Reshaping a minibinder against a DUF59 protein

The target was a DUF59 domain-containing protein from the Xanthomonadaceae, and the sequence used may represent just one domain of it.

Target sequence: MDQDHYCREVAAVLDSRAEQIADRLQATLKRLPRETKEVTVGVHVDQDGEGFLTVRIHLSGPNLYVLNQSISETAELLGTVMTPDGFKPPLPVMSPGEDTFSVSDALADCAIQWLHSRWSLLRPPMISVPISIASMGGYGSIGQIRLSSFGT

The starting design was a minibinder of 91 residues: SDIEEELIRDLIQFITQVIERLRRIRRRGGRGARRERRRLRREFKFQLEFLARKYRRSLEEIKEIVLEVIEDGEVPDMSEEDRREIKSLLQ

The predicted pose of the binder on its target:
């Protein structure tokens, strides 16, 4: 499949998990520690195939580790697991030698675009600190999208 | 610089907490310990990627700084086993 088809299939999988992502996003943003200075929705792509795509919230601020432990129960908005039946959720798999594009870069860009385009539908609560969606690990071409701190 | 000092403080705090978690895992043993080690390795990777982005460093630069921090005695009460386990997580 080509990159556009791959990205459409990724988006369909993310749509099927939109309620889970929204619930975790809302739960996390409603309980940000007072010391939080910045929120990053991080897109992590794993090249070794285990946990292929992970979307999680990272907080910036003082005492970084302690700060992020306070949201650890809901910070992972989406995680992929390999099962005997394949990935869950079932992200598209490219056959060896089939791909004419970087799958890791496309996955990162597609996930960022999906989060951005669906942001209002995820109904995040209003927060008083900067929030962005960002690629972790250097994958993709988008890098970062800054979001409104006063979104409704 | 103030930015480098902040990065080093973040790393020292992070590594200290990872060591405490590794020590708890070592005490448990068994299948639960193996699952927790996999989870920790994954979280360690994600946290380093986040710090690399936050401080505008490559992941390799962050790993080099972690190695310096654990070798220079910046993390209190670190054993040789702790140091070896952190090095393993950097792989």
């Amino acid at each position: 499949m080509d990159q556009d088809h791959y990205c459409r299939e990724v988006a369909a999988v993310l749509d099927s998990r939109a309620e889970q992502i929204a619930d975790r996003l809302q739960a996390t943003l409603k309980r940000l520690p007072r010391e939080t200075k910045e929120v990053t929705v991080g897109v992590h792509v794993d090249q070794d195939g285990e946990g292929f795509l992970t979307v999680r919230i990272h907080l910036s601020g003082p005492n970084l580790y302690v700060l992020n432990q306070s949201i650890s129960e809901t910070a992972e908005l989406l995680g992929t697991v390999m099962t005997p039946d394949g990935f869950k959720p079932p992200l598209p798999v490219m056959s060896p030698g089939e791909d004419t594009f970087s799958v890791s870069d496309a996955l990162a860009d597609c996930a960022i675009q999906w989060l951005h385009s669906r942001w209002s539908l995820l109904r995040p609560p209003m927060i008083s600190v900067p929030i962005s969606i960002a690629s972790m690990g250097g994958y993709g071409s988008i890098g970062q999208i800054r979001l409104s701190s006063f979104g409704t | 610089s103030d930015i480098e000092e902040e990065l080093i403080r973040d790393l020292i705090q992070f590594i200290t907490q990872v060591i405490e978690r590794l020590r708890r895992i070592r005490r448990r043993g068994g299948r639960g310990a193996r699952r927790e080690r996999r989870r920790l390795r994954r979280e360690f990777k994600f946290q380093l990627e986040f710090l690399a982005r936050k401080y505008r460093r490559s992941l390799e630069e962050i790993k080099e700084i972690v190695l310096e921090v654990i070798e220079d005695g910046e993390v209190p009460d670190m054993s040789e086993e702790d140091r070896r386990e952190i090095k393993s997580l950097l792989q």

The site had two neighbouring parts. One was a surface of strands and adjoining loops, including the target's His44, Thr54, Arg56, His58 and Met136. The other was the start of a helix bearing Leu64 and Tyr65. The binder's first helix lay against Leu64 and Tyr65, while its second ran across the strands and also reached Leu64.

All structures here were computed, and every statement about binding comes from a prediction of the interface, not from a measurement. Each mutant was built from the current lead and compared with it, beginning with the starting design.

(1) The first mutant combined Q13W, R42K and F46H, and it was expected to be a much weaker binder. In the starting design, the binder's Gln13 hydrogen-bonded to the backbone of the target's Leu64. The binder's Arg42 formed a salt bridge with Glu76 and a hydrogen bond with Thr54, and its Phe46 covered His44, Thr54 and Arg56. The mutant could not be placed reliably on the target, so its contacts were unknown and no single swap could be blamed. The starting design stayed.

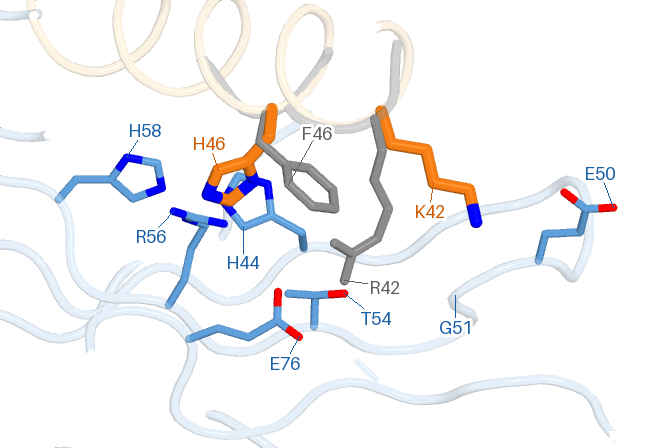
F46H and R42K overlaid on the starting pose near His44, Thr54, Arg56 and Glu76, with old side chains in gray, new ones in orange and target residues in blue. The close-ups each come from a single predicted structure, whose polar contacts are dashed; the description keeps to bonds found in a majority of the models.

(2) The swap R53W, on the second helix, was predicted to boost binding greatly. The binder's Arg53 had rested on the target's Ala134 and Met136 and hydrogen-bonded to Gln144. Tryptophan gave up Gln144, kept the other two and reached Thr40. A broad, rigid ring probably covered this fairly nonpolar patch better than a flexible, charged chain. This mutant became the current lead.

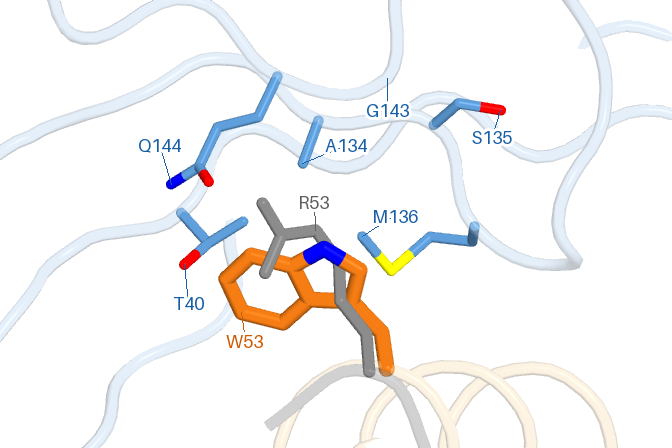
R53W beside the target's Thr40, Ala134, Met136 and Gln144.

(3) With Q17L, on the first helix, predicted binding was essentially unchanged. Glutamine and leucine both leaned on the target's Tyr65, so replacing the amide with hydrocarbon apparently bought nothing at this spot. The lead kept Gln17.

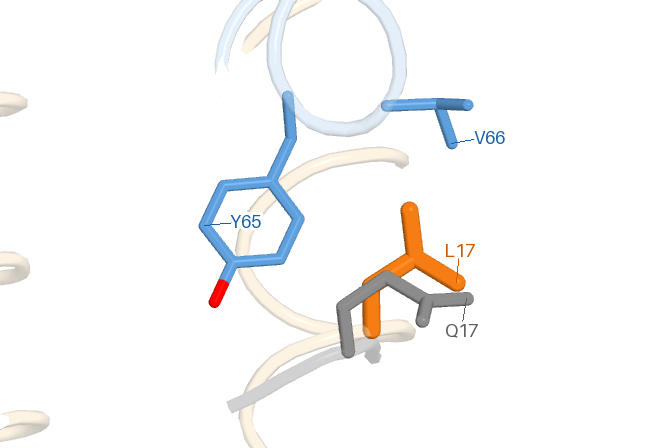
Q17L next to the target's Tyr65 and Val66.

(4) F50L was predicted to destabilize the complex severely. The binder's Phe50 spanned the target's His58, Leu64 and Met136, linking the two parts of the site. Leucine held on to His58 and Leu64 but fell short of Met136. Elsewhere, the binder's Asp10 and Gln13 lost their contact and hydrogen bond with Leu64, and new contacts to Tyr65 and His44 did not compensate. The position seemed to need the size and flat face of the ring as well as hydrophobicity. Phe50 stayed.

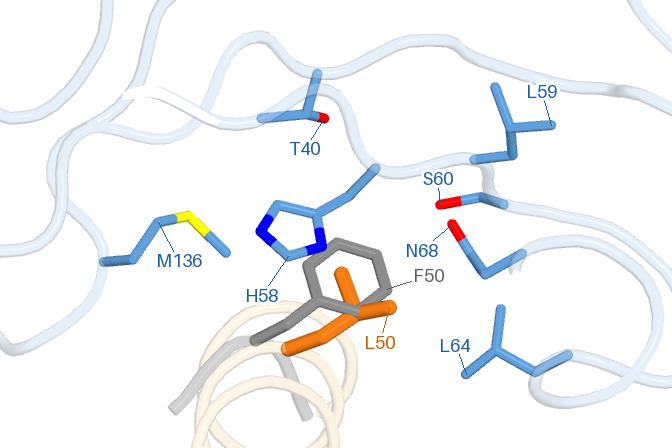
F50L among the target's His58, Leu64 and Met136.

(5) For F14Y, Q17H and F50L together, predicted binding was sharply reduced. The binder's Tyr14 and His17 met the target's Tyr65, as their predecessors had. Leu50 now retained only His58, and the binder's Phe46 lost touch with Arg56. Since F50L had been so costly alone, it was the likely cause, and little could be learned about the other two swaps. None was kept.

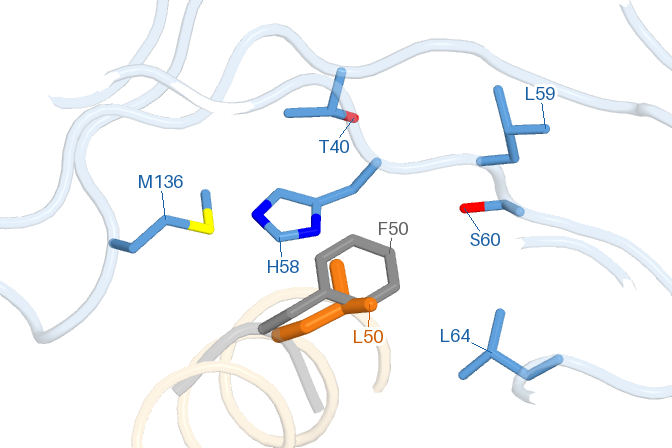
F50L in this mutant, with the target's His58, Leu64 and Met136.

(6) The mutant with F46L, F50P and K54P was expected to be a far weaker binder. It removed the rings that had covered the target's His44, Thr54, Arg56 and His58, along with the lysine beside Ser60 and Leu64. No trustworthy bound arrangement emerged. Proline lacks the backbone NH needed for helical hydrogen bonding, so two prolines may also have distorted the second helix. The current lead stood.

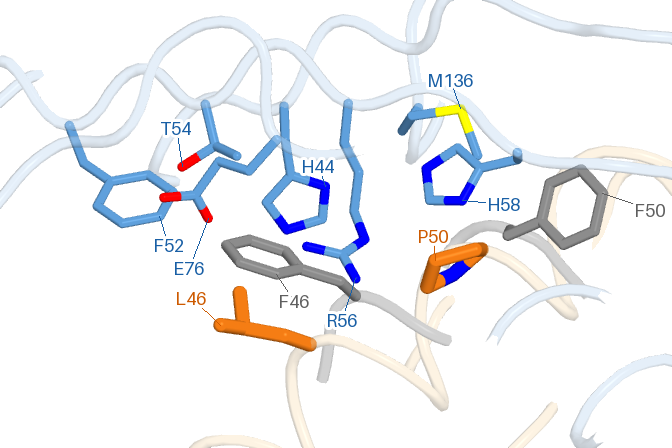
F50P and F46L near the target's His44, Thr54, Arg56, His58 and Met136.

(7) K54L left predicted binding about where it was. The binder's Lys54 had lain against the target's Ser60 and Leu64, which leucine only grazed. The binder's Phe50 traded Leu64 for Leu59, its Trp53 reached Gln144, and its Arg21 hydrogen-bonded to Tyr65. Either these shifts cancelled out or the lysine had contributed little. The swap was not adopted.

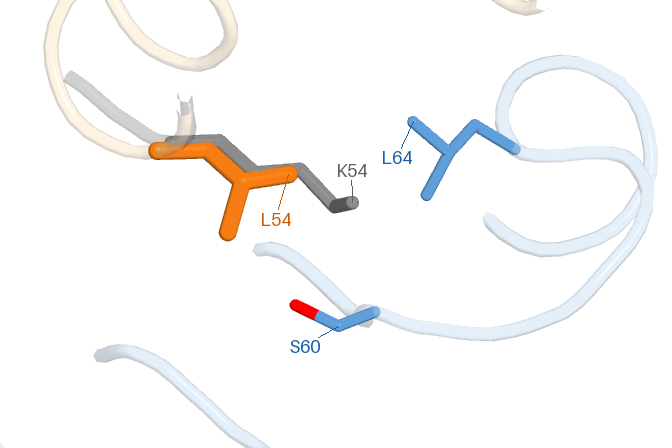
K54L beside the target's Ser60 and Leu64.

(8) Q17V was predicted neither to boost nor to diminish binding appreciably. Valine still touched the target's Tyr65, and the binder's Arg21 and Gln47 also engaged that ring. With glutamine, leucine and valine faring alike, position 17 looked tolerant of both shape and polarity. Gln17 remained.

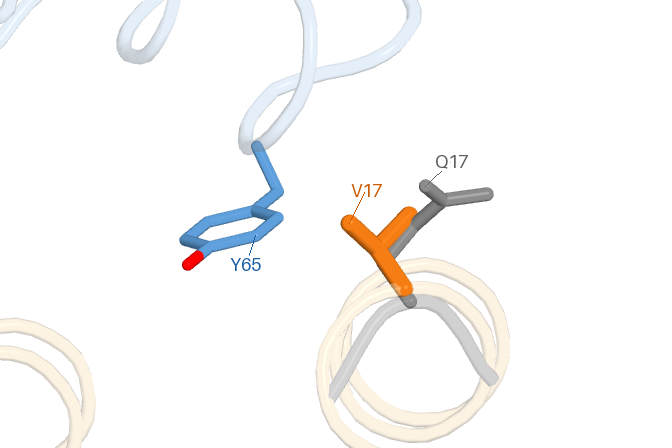
Q17V against the target's Tyr65.

(9) F50G was predicted to diminish binding drastically. Glycine left no side chain to fill the space between the target's His58, Leu64 and Met136, and the modelled placement of the binder became uncertain. Glycine also tends to loosen helices, but leucine, a good helix former, had fared badly too, so the missing ring was the simpler shared explanation. The lead kept Phe50.

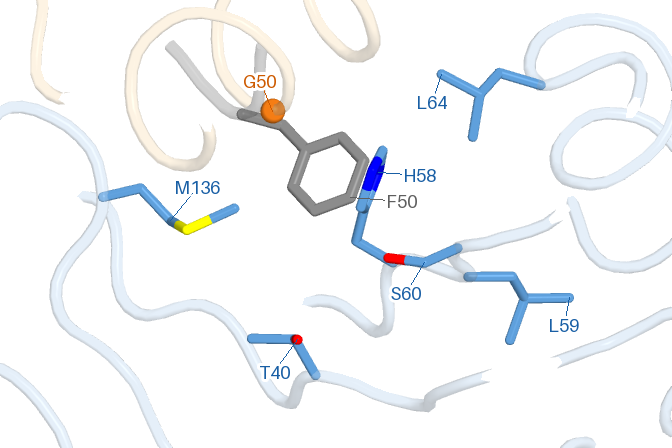
F50G with the target's His58, Leu64 and Met136.

(10) With W53Y, the complex was predicted to be about as stable as before. Tyrosine covered the same target residues as tryptophan, namely Thr40, Ala134 and Met136, and added a hydrogen bond to Gln144. This suggested that the patch rewarded an aromatic face and accepted either ring. Trp53 was retained.

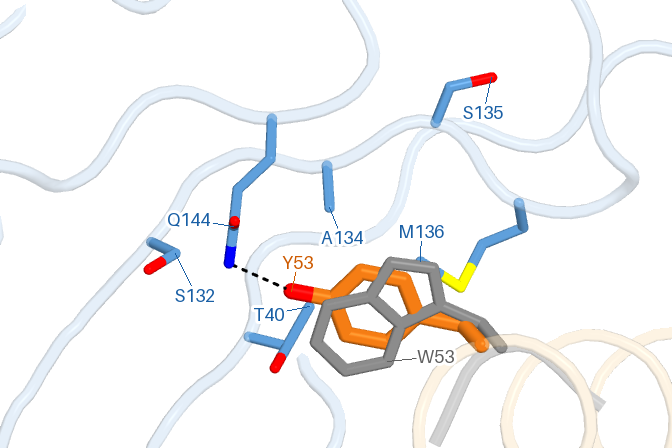
W53Y near the target's Thr40, Ala134, Met136 and Gln144.

(11) Combining R42F, F46S and W53N gave a steep reduction in predicted binding. The binder's Arg42 had bonded to the target's Thr54 and Glu76, although it also sat near the like-charged Arg56. The other two swaps exchanged large rings on the strand surface for small polar groups. Losing that cover was a plausible cause, but the mutant had no dependable pose and the three effects could not be separated. All were discarded.

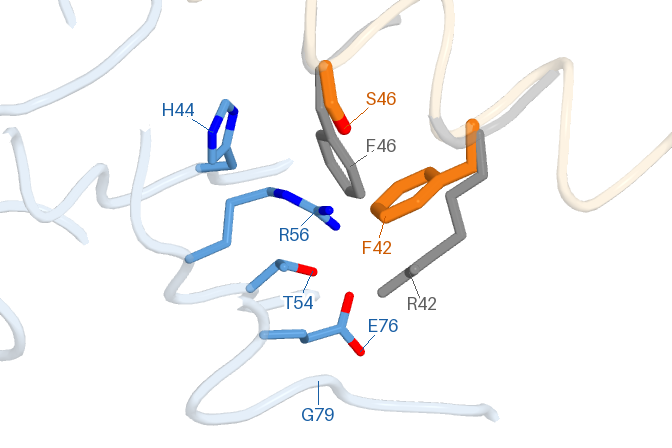
R42F and F46S overlaid on the current lead's pose, near the target's His44, Thr54, Arg56 and Glu76.

(12) The F14M mutant was expected to be a stronger binder. Methionine met the target's Tyr65, just as phenylalanine had, and the new contacts appeared elsewhere: the binder's Gln17 reached Val66, its Val18 reached Tyr65, and its Phe50 reached Leu59. The slimmer, more flexible side chain may have let its neighbours settle closer to the target. This mutant became the current lead.

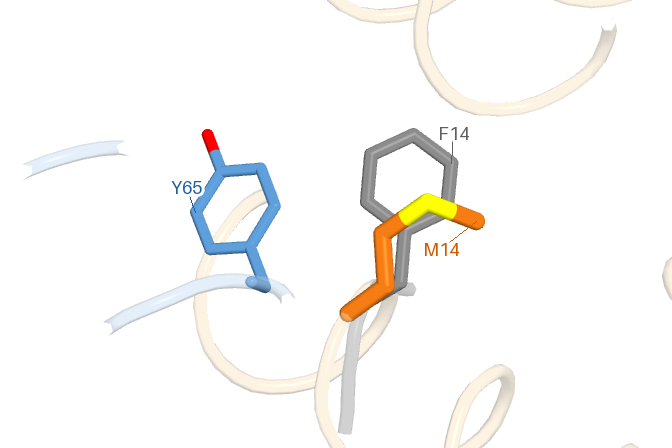
F14M against the target's Tyr65.

(13) Q13E, R42H and Q47F together were predicted to stabilize the complex. The binder's Gln13 had hydrogen-bonded to the target's Asn63 and to the backbone of Leu64 and Tyr65. Glutamate dropped the bond to Asn63 but extended the backbone bonding to Val66, which made chemical sense because the start of a helix offers free NH groups to a carboxylate. His42 replaced the salt bridge to Glu76 with a hydrogen bond and removed the close like-charge pairing with Arg56.

The binder's Gln47 had touched only Tyr65, whereas Phe47 spread over Leu64, Tyr65 and Asn68, while the binder's Leu51 lost contact with Leu64. Any of the swaps could have helped, and all three passed into the new lead.

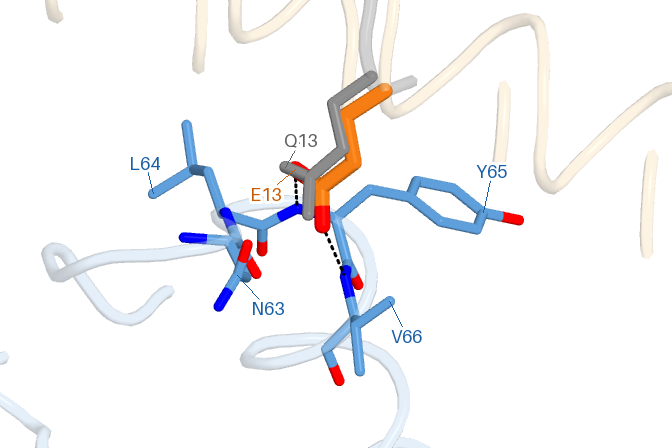
Q13E beside the target's Asn63, Leu64, Tyr65 and Val66.

(14) After E13N, predicted binding was much the same. The shorter, neutral asparagine still touched the target's Asn63 and bonded to the backbone of Tyr65, but lost the bonds to Leu64 and Val66. Glutamate's charge and extra bonds therefore seemed dispensable, which argued against crediting it with the previous gain. The lead kept Glu13.

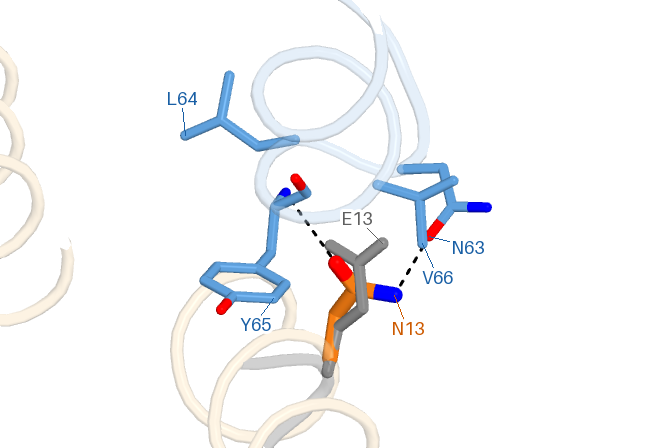
E13N with the target's Asn63, Leu64, Tyr65 and Val66.

(15) The mutant with V18A, R21F and F47M was expected to be a weaker binder. The binder's Val18 had rested on the target's Tyr65, and its Arg21 had brushed Tyr65 and Gln69, but neither replacement made lasting contact. Met47 reached the same residues as Phe47. The binder's His42 and Lys54 no longer lay against Glu76 and Leu64, respectively, though Glu49 and Leu51 gained contacts. Thinner cover around Tyr65 might explain the decline, but no swap was isolated, and none was kept.

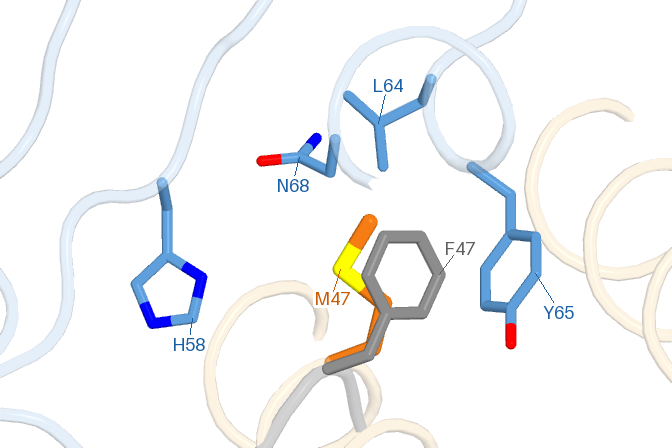
F47M near the target's His58, Leu64, Tyr65 and Asn68.

The best design overall was mutant 13, which carried Q13E, F14M, R42H, Q47F and R53W. It had a confidently modelled interface and was expected to be a far stronger binder than the starting design.

Final sequence: SDIEEELIRDLIEMITQVIERLRRIRRRGGRGARRERRRLRHEFKFFLEFLAWKYRRSLEEIKEIVLEVIEDGEVPDMSEEDRREIKSLLQ

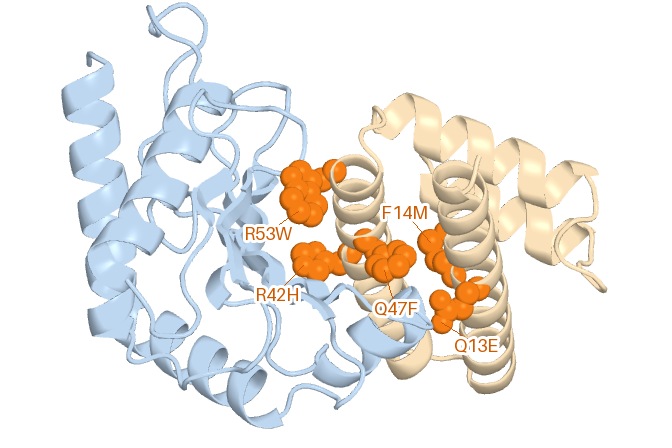
The final complex, with the target in pale blue, the binder in pale orange and the side chains that differ from the start as orange spheres.

For this target, the predictions favored aromatic rings along the binder's second helix. The clearest cases were Phe50, between the target's His58, Leu64 and Met136, and tryptophan or tyrosine at position 53, over Thr40, Ala134 and Met136. The binder's Phe46 on the strands and Phe47 on the target's helix fitted this pattern, though neither was tested alone. Nor was His42, which faced the target's Glu76.

On the first helix, the predictions preferred methionine to phenylalanine at position 14, against the target's Tyr65. Glutamate and asparagine served equally at position 13, where each bonded to the target's backbone. Positions 17 and 54 tolerated the aliphatic swaps tried but gained nothing from them. The predictions argued most clearly against shrinking Phe50 or returning to arginine at position 53. Combinations that removed Phe46, put prolines in the second helix or trimmed the contacts around the target's Tyr65 were also disfavored.